User: What is the target, and where does the binder sit on it?

Reply: It is a bacterial protein containing a DUF503 domain. The site runs from a helix through a short loop into a strand, and the binder, an 86-residue minibinder, meets it mainly with its third helix and the loop that follows. All structures and binding outcomes here come from computation, not measurement.

User: The target sequence is: MDDVRIYTGTLIADLLYSSARSLKERRGPLRAISQRLRNNDFAVAQVGPADRVQRVFLAVTAVSGREGLLQKRLDEAERIIFAGEFEVADLRRVITSETFHSY

The starting design, our first incumbent, is: MYVERLIAAGLSREQAEEAIKAAKEYVKSFDDGGLDADNEEDFRFILNFFRVKFVRPLGKKFSDLSPEAQENIKEALREFLREYGR

Predicted complex (target, then binder):
Amino acid sequence: MDDVRIYTGTLIADLLYSSARSLKERRGPLRAISQRLRNNDFAVAQVGPADRVQRVFLAVTAVSGREGLLQKRLDEAERIIFAGEFEVADLRRVITSETFHSY
Amino acid sequence: MYVERLIAAGLSREQAEEAIKAAKEYVKSFDDGGLDADNEEDFRFILNFFRVKFVRPLGKKFSDLSPEAQENIKEALREFLREYGR
């Protein structure tokens, strides 16, 4: 009964904004999706190359003590990503788990 | 019919039918009873679902498809939402 189980999940989204002609043009859409994710208590980071005008990689992470709850949380993040202004070229889900003994 | 539009866009009949079945199941996962065809966020939602689940596995990006194929897919998804999502 002293085992602590932790599940961590990350979505990695490959996002395209093909109409942008400058990094400035994608700033609003990128800020909007990132803020919506943060407002829902996800950790969000732009990862990979930062100088692509029409392409951005976004990492979104959550943690839970239960895998089922983690999967539902990642589904919520996926919904936010899919509703945004970017074309989603790919979306990957990576889940890891750890068990910590307490006492 | 939206299945025929997906076939016109380059999917086999089997792929098109699987896509519609998967889209129906995905829409059912929403607590509020589905997606609205006239809501642009809901349309972007289902379009990105399709892009990731049915276009990416072909080794392509949606934006790399011909303009006609892109339009056929978009029209199929709007027709799907009008029938199923409302």

Would you expect Arg51Tyr to help this binder engage the target?

Reply: No, it should hinder engagement severely. Arg51, in the binder's third helix, lies against the target's Glu87, a natural partner for a long, positive side chain. With a neutral aromatic ring there, no reliable bound arrangement emerges.

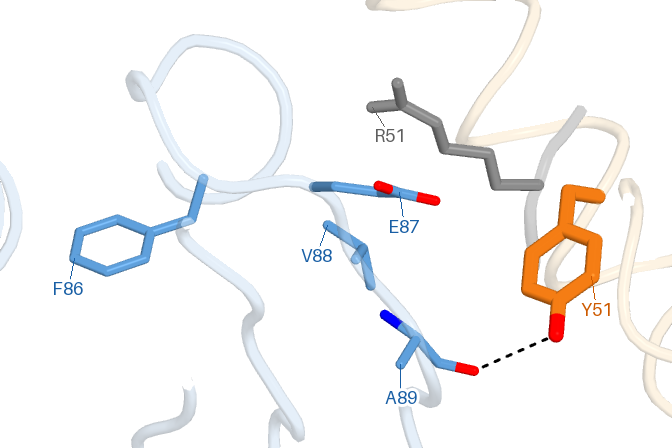
Arg51Tyr near the target's Glu87 and Val88, with the old side chain gray, the new one orange and target residues blue. Dashes in these pictures mark polar contacts in a single prediction; the description keeps to bonds found in a majority of the models.

User: Rank Arg51Asn against the incumbent: which binds more strongly?

Reply: Neither; they look equivalent in the predictions. The short asparagine only grazes the target's Glu87 and Val88, so arginine's charge and packing are apparently dispensable. The incumbent stays.

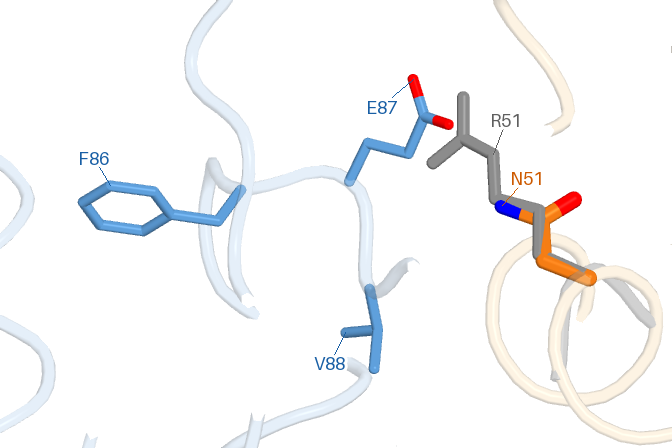
Arg51Asn beside the target's Phe86, Glu87 and Val88.

User: Does Arg56Glu make the binder stick better?

Reply: No, it makes predicted binding far worse. Arg56, also in the third helix, packs against the target's Asp90 and forms a salt bridge with it. Glutamate would turn that attraction into repulsion, which may be why the complex no longer has a dependable pose.

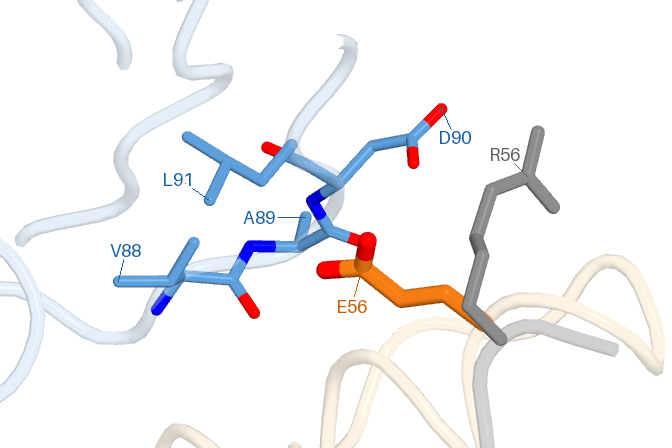
Arg56Glu overlaid on the incumbent's pose, near the target's Asp90 and Leu91.

User: Imagine a mutant differing only by Arg51Lys. How would its affinity compare?

Reply: Its computed affinity is much lower. Lysine keeps the positive charge near the target's Glu87, yet the binder finds no convincing placement. Since neutral asparagine is tolerated, charge does not account for this position's behavior.

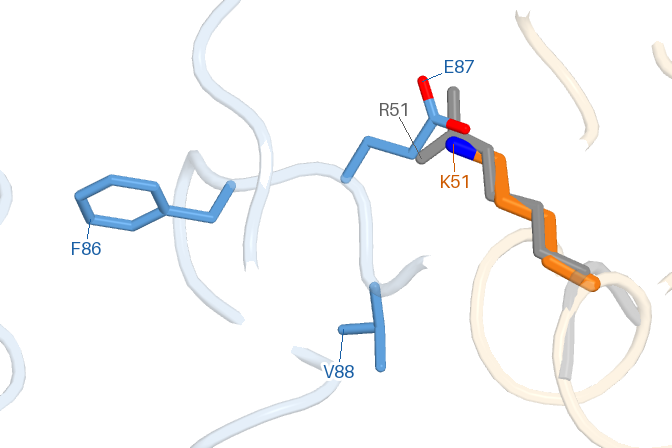
Arg51Lys with the target's Phe86, Glu87 and Val88.

User: True or false: Arg51Gln would cost the binder some binding.

Reply: True, and the predicted loss is large. In place of arginine's packing on the target's Glu87, glutamine just brushes Glu87, Val88 and Ala89. Asparagine makes similarly faint contacts without the penalty, so the contacts leave the difference unexplained.

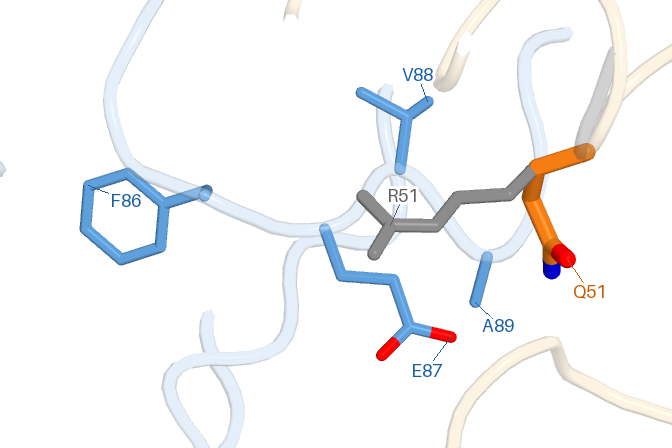
Arg51Gln alongside the target's Glu87, Val88 and Ala89.

User: Should Asn48Met help engagement?

Reply: No, it should hinder it greatly. Asn48, in the binder's third helix, hydrogen-bonds to the backbone of the target's Phe82, Phe86 and Val88 while packing against Phe82 and Val88. Methionine has no amide to reproduce those bonds, a likely reason the mutant cannot be placed with confidence.

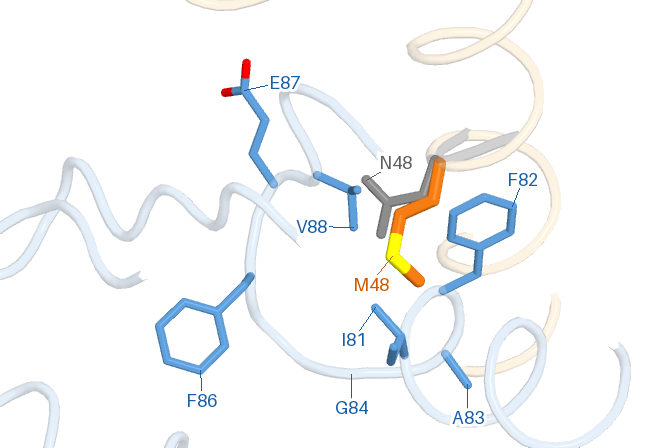
Asn48Met superimposed on the incumbent's pose, among the target's Phe82, Phe86 and Val88.

User: Which binds more strongly, Phe62His or the incumbent?

Reply: The incumbent, by a clear predicted margin. Phe62, in the loop after the third helix, makes a backbone hydrogen bond to the target's Glu87, whereas histidine hardly reaches that residue. The binder's Lys61 also leaves the target's Ala89, although its Ser29 gains a hydrogen bond to the target's Arg79. Histidine has the same backbone groups, so the side chain probably influences how the loop sits.

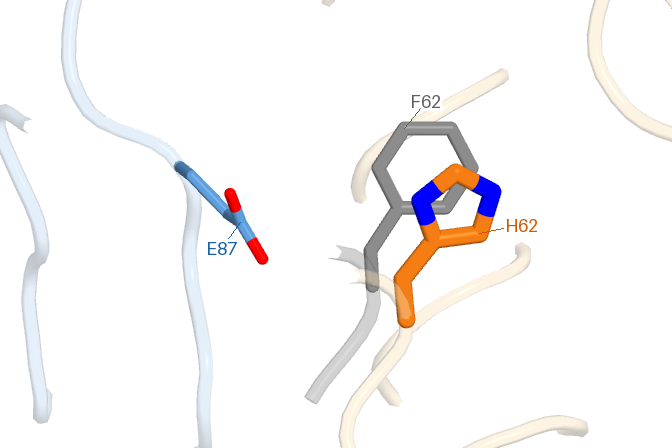
Phe62His next to the target's Glu87.

User: Does Arg56Phe improve the binder's hold?

Reply: No, modelled binding is much worse, with no trustworthy pose. Phenylalanine offers packing surface but cannot form the salt bridge to the target's Asp90. Removing the positive charge thus seems damaging even without reversing it.

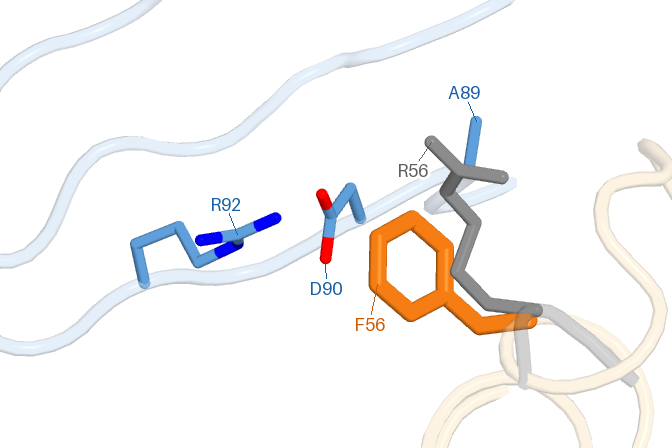
Arg56Phe laid onto the incumbent's pose, by the target's Asp90 and Arg92.

User: Suppose the only edit is Lys53Tyr. What happens to affinity?

Reply: Predicted affinity is higher, and this mutant becomes the incumbent. Lys53, in the third helix, has no lasting contact with the target. Tyrosine hydrogen-bonds to the target's Glu78 and packs against both Glu78 and Phe82, and the binder's Phe62 gains packing on the target's Glu87. A ring tipped with a hydroxyl plausibly suits this spot, where an aromatic and an acidic side chain sit together.

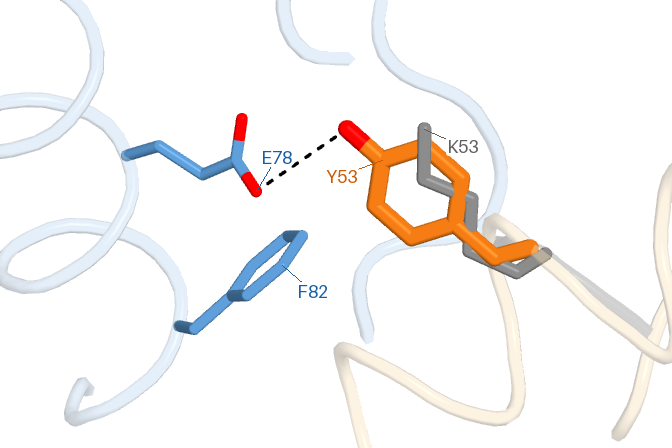
Lys53Tyr with the target's Glu78 and Phe82.

User: True or false: Arg44Asp/Asn48Asp would give up some binding.

Reply: True; predicted binding falls sharply, and no credible pose remains. Arg44, in the third helix, hydrogen-bonds to the backbone of the target's Ala83 and Gly84 and packs on Gly84 and Glu85. Like Asn48, it can donate hydrogen bonds to backbone carbonyls, which aspartate ordinarily cannot. Both edits also bring negative charge toward an acidic stretch of the target, but their shares of the loss cannot be separated.

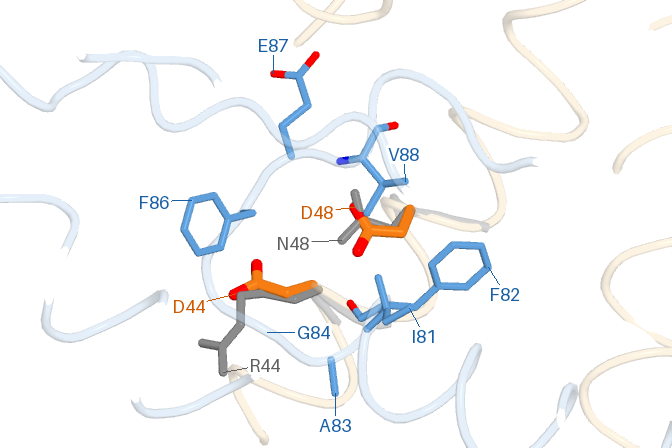
Arg44Asp/Asn48Asp overlaid on the incumbent's pose, near the target's Phe82, Ala83, Gly84 and Val88.

User: Would you expect Arg56Trp/Ser63Val to help?

Reply: No, the pair should badly hinder engagement, and the bound arrangement becomes uncertain. Tryptophan forfeits the salt bridge to the target's Asp90, while valine replaces a binder loop residue whose backbone hydrogen-bonds to the target's Glu87. Earlier edits suggest that losing Arg56 could be enough, so this says little about valine.

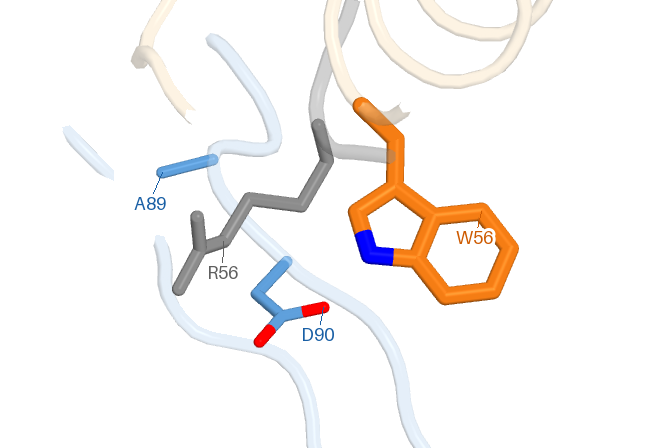
Arg56Trp superimposed on the incumbent's pose, beside the target's Ala89 and Asp90.

User: Rank Phe45Tyr/Lys61Val against the incumbent.

Reply: The mutant appears stronger in the predictions and takes over as incumbent. At position 45, in the third helix, tyrosine keeps the packing on the target's Arg79 and Phe82 and adds Ala83, though a backbone hydrogen bond to Phe82 goes. In the loop, Val61 still touches the target's Ala89 but removes a positive charge close to the target's Arg55.

Elsewhere, the binder's Glu41 gains packing on the target's Ala83, and its Ser63 another hydrogen bond to Glu87. The binder's Tyr26 loses its hold on the target's Glu78 and Phe82, and its Arg51 loses a salt bridge to Glu87. Less repulsion and extra packing could each contribute; neither edit is tested alone.

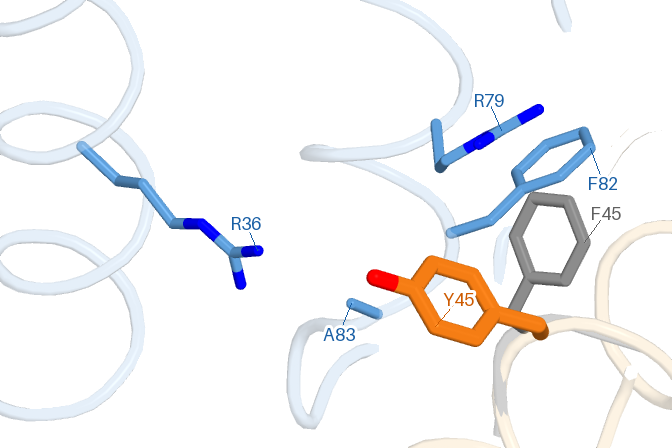
Phe45Tyr near the target's Arg79, Phe82 and Ala83.

User: Does Tyr45Leu/Phe62Asp make it stick better?

Reply: No, computed binding is far worse. Leucine keeps the target's Phe82 and Ala83 and regains the backbone bond to Phe82, but lets go of Arg79. Asp62 packs on the target's Glu87 and bonds to it through the backbone, yet puts two negative charges together. The binder's Ser63 loses both hydrogen bonds to Glu87, and its Glu41 slips off the target's Ala83. Repulsion at the loop is a reasonable suspect, though leucine may share the cost.

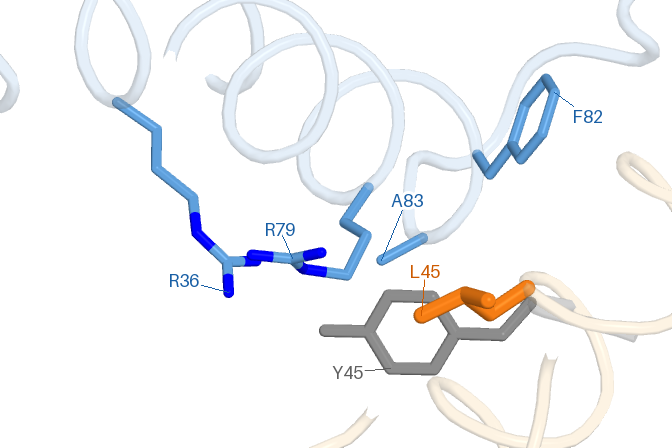
Tyr45Leu with the target's Arg79, Phe82 and Ala83.

User: Imagine Asn48Ile alone. How does affinity compare?

Reply: It is expected to be far lower, with no settled pose. Isoleucine's branched hydrocarbon cannot replace asparagine's hydrogen bonds to the target's backbone. As with methionine, hydrophobic bulk seems a poor substitute, even beside the target's Phe82 and Val88.

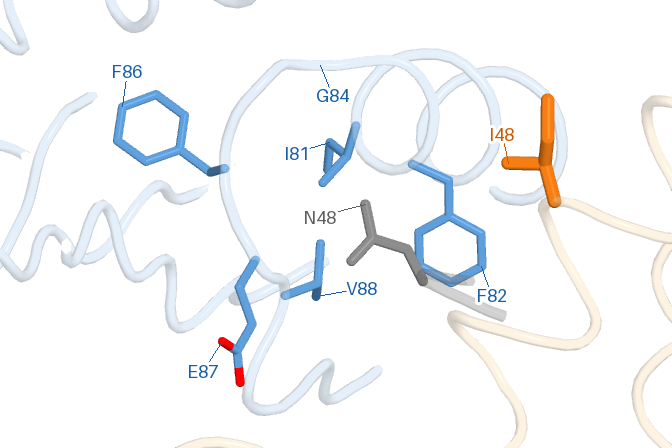
Asn48Ile laid onto the incumbent's pose, among the target's Phe82, Phe86 and Val88.

User: True or false: Phe62Tyr would cost some binding.

Reply: False; predicted binding is retained at about the same level. Tyrosine rests against the target's Glu87 as phenylalanine does, and its hydroxyl adds no new bond. The incumbent keeps Phe62.

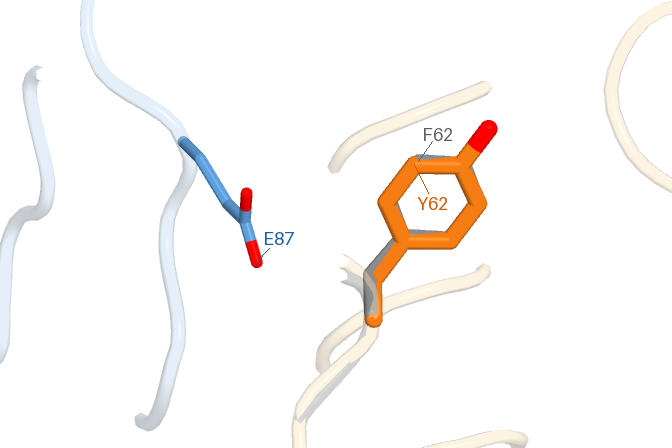
Phe62Tyr beside the target's Glu87.

User: Would Ser63Asp help the binder engage?

Reply: No, it should be a major hindrance. Ser63 hydrogen-bonds to the target's Glu87 through both backbone and side chain, while aspartate keeps no stable contact. The binder's Val61 and Phe62 also lose their packing on the target's Ala89 and Glu87, respectively. Repulsion between the two acids probably pushes this stretch of loop away.

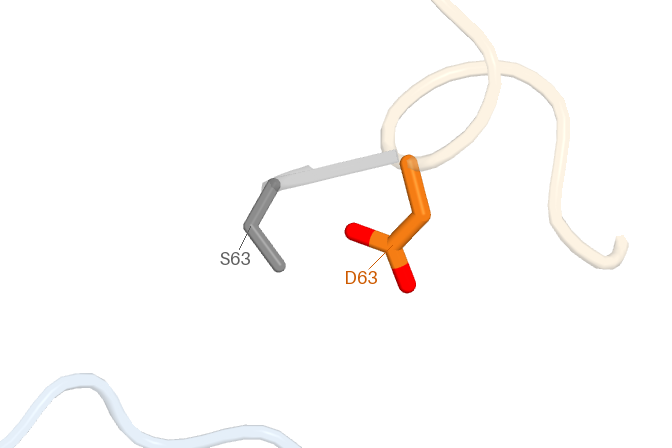
Ser63Asp with the old binder laid onto the new pose and no target residue close enough to be drawn.

User: Which is stronger, Tyr26Val/Phe30Gln or the incumbent?

Reply: Neither; they are predicted to be about equal, so the incumbent stands. Tyr26, in the binder's second helix, now only skims the target's Phe82, and valine makes no persistent contact. In the adjoining loop, Gln30 scarcely meets the target's Arg79, where Phe30 packs. The binder's Ser29 loses its hydrogen bond to Arg79, and its Glu41 and Tyr45 leave the target's Ala83, while Tyr45 gains a backbone bond to Phe82. This edge of the interface seems forgiving.

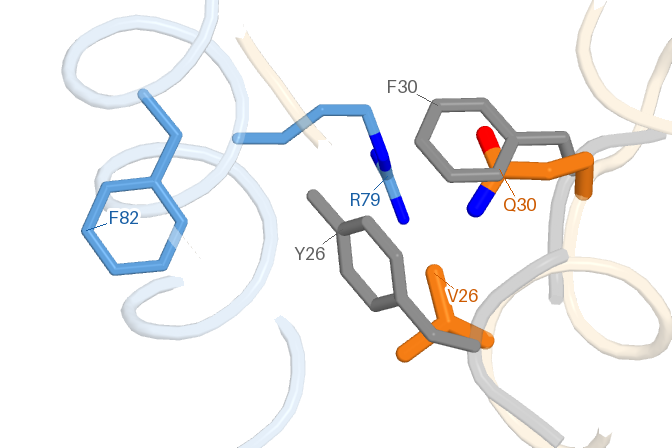
Tyr26Val/Phe30Gln near the target's Arg79 and Phe82.

User: Does Asn48Lys make the binder stick better?

Reply: No, modelled binding is much worse, and the pose is unreliable. Lysine can donate hydrogen bonds, but it is longer and charged. The target's backbone at Phe82, Phe86 and Val88 seems to need the geometry of a compact amide, which both donates and accepts.

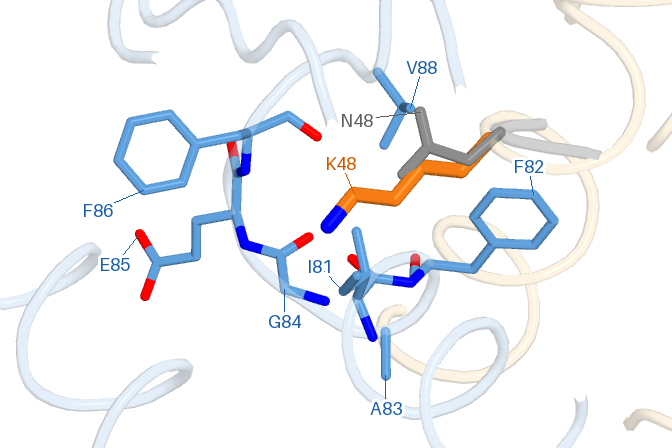
Asn48Lys overlaid on the incumbent's pose, by the target's Phe82, Phe86 and Val88.

User: Picture a mutant with only Tyr45Ile. How would its affinity compare?

Reply: Its predicted affinity is higher, making it the new incumbent. Isoleucine keeps the packing on the target's Phe82 and Ala83 and gives up Arg79, while the binder's Val61 comes off the target's Ala89. A compact hydrophobic side chain may fit that patch better, but lost contacts alone do not explain a gain. Leucine touches the same residues and fares badly, though only in combination with Phe62Asp.

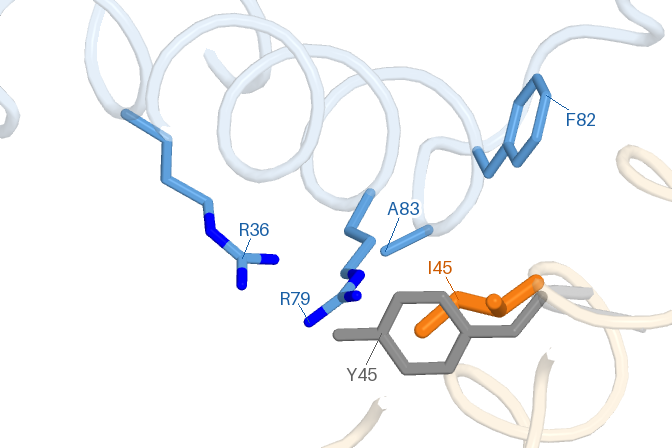
Tyr45Ile against the target's Arg79, Phe82 and Ala83.

User: Which design is best overall?

Reply: The one carrying Phe45Ile/Lys53Tyr/Lys61Val. It is predicted to bind far better than the starting design, with a confidently modelled interface.

Its sequence is: MYVERLIAAGLSREQAEEAIKAAKEYVKSFDDGGLDADNEEDFRIILNFFRVYFVRPLGKVFSDLSPEAQENIKEALREFLREYGR

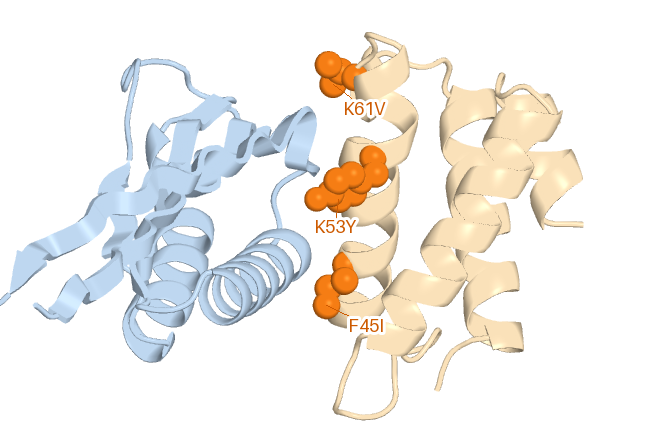
The final complex, with the target pale blue, the binder pale orange and side chains that differ from the start as orange spheres.

User: What does this target want from a binder?

Reply: The predictions favor a helix that covers the target's Phe82 and hydrogen-bonds to the backbone just beyond it. The binder's Ile45, Phe49, Val52 and Tyr53 supply the hydrophobic cover, with the tyrosine also bonding to the target's Glu78. Asn48 anchors the backbone bonds, and no tested replacement is tolerated. The binder's Arg44 adds more such bonds and its Glu41 pairs with the target's Arg36, though neither is tested alone.

Along the target's strand, the predictions favor arginine at binder position 56, facing Asp90. Beside the target's Glu87, they favor phenylalanine or tyrosine at binder position 62, serine at 63, and arginine or asparagine at 51. Valine at 61 is compatible with good predicted binding, and positions 26 and 30 appear to allow some freedom.

They argue against acids facing the target's Glu87 or Asp90, against aromatic rings in place of the binder's Arg56, and against trusting conservative swaps such as lysine or glutamine for its Arg51.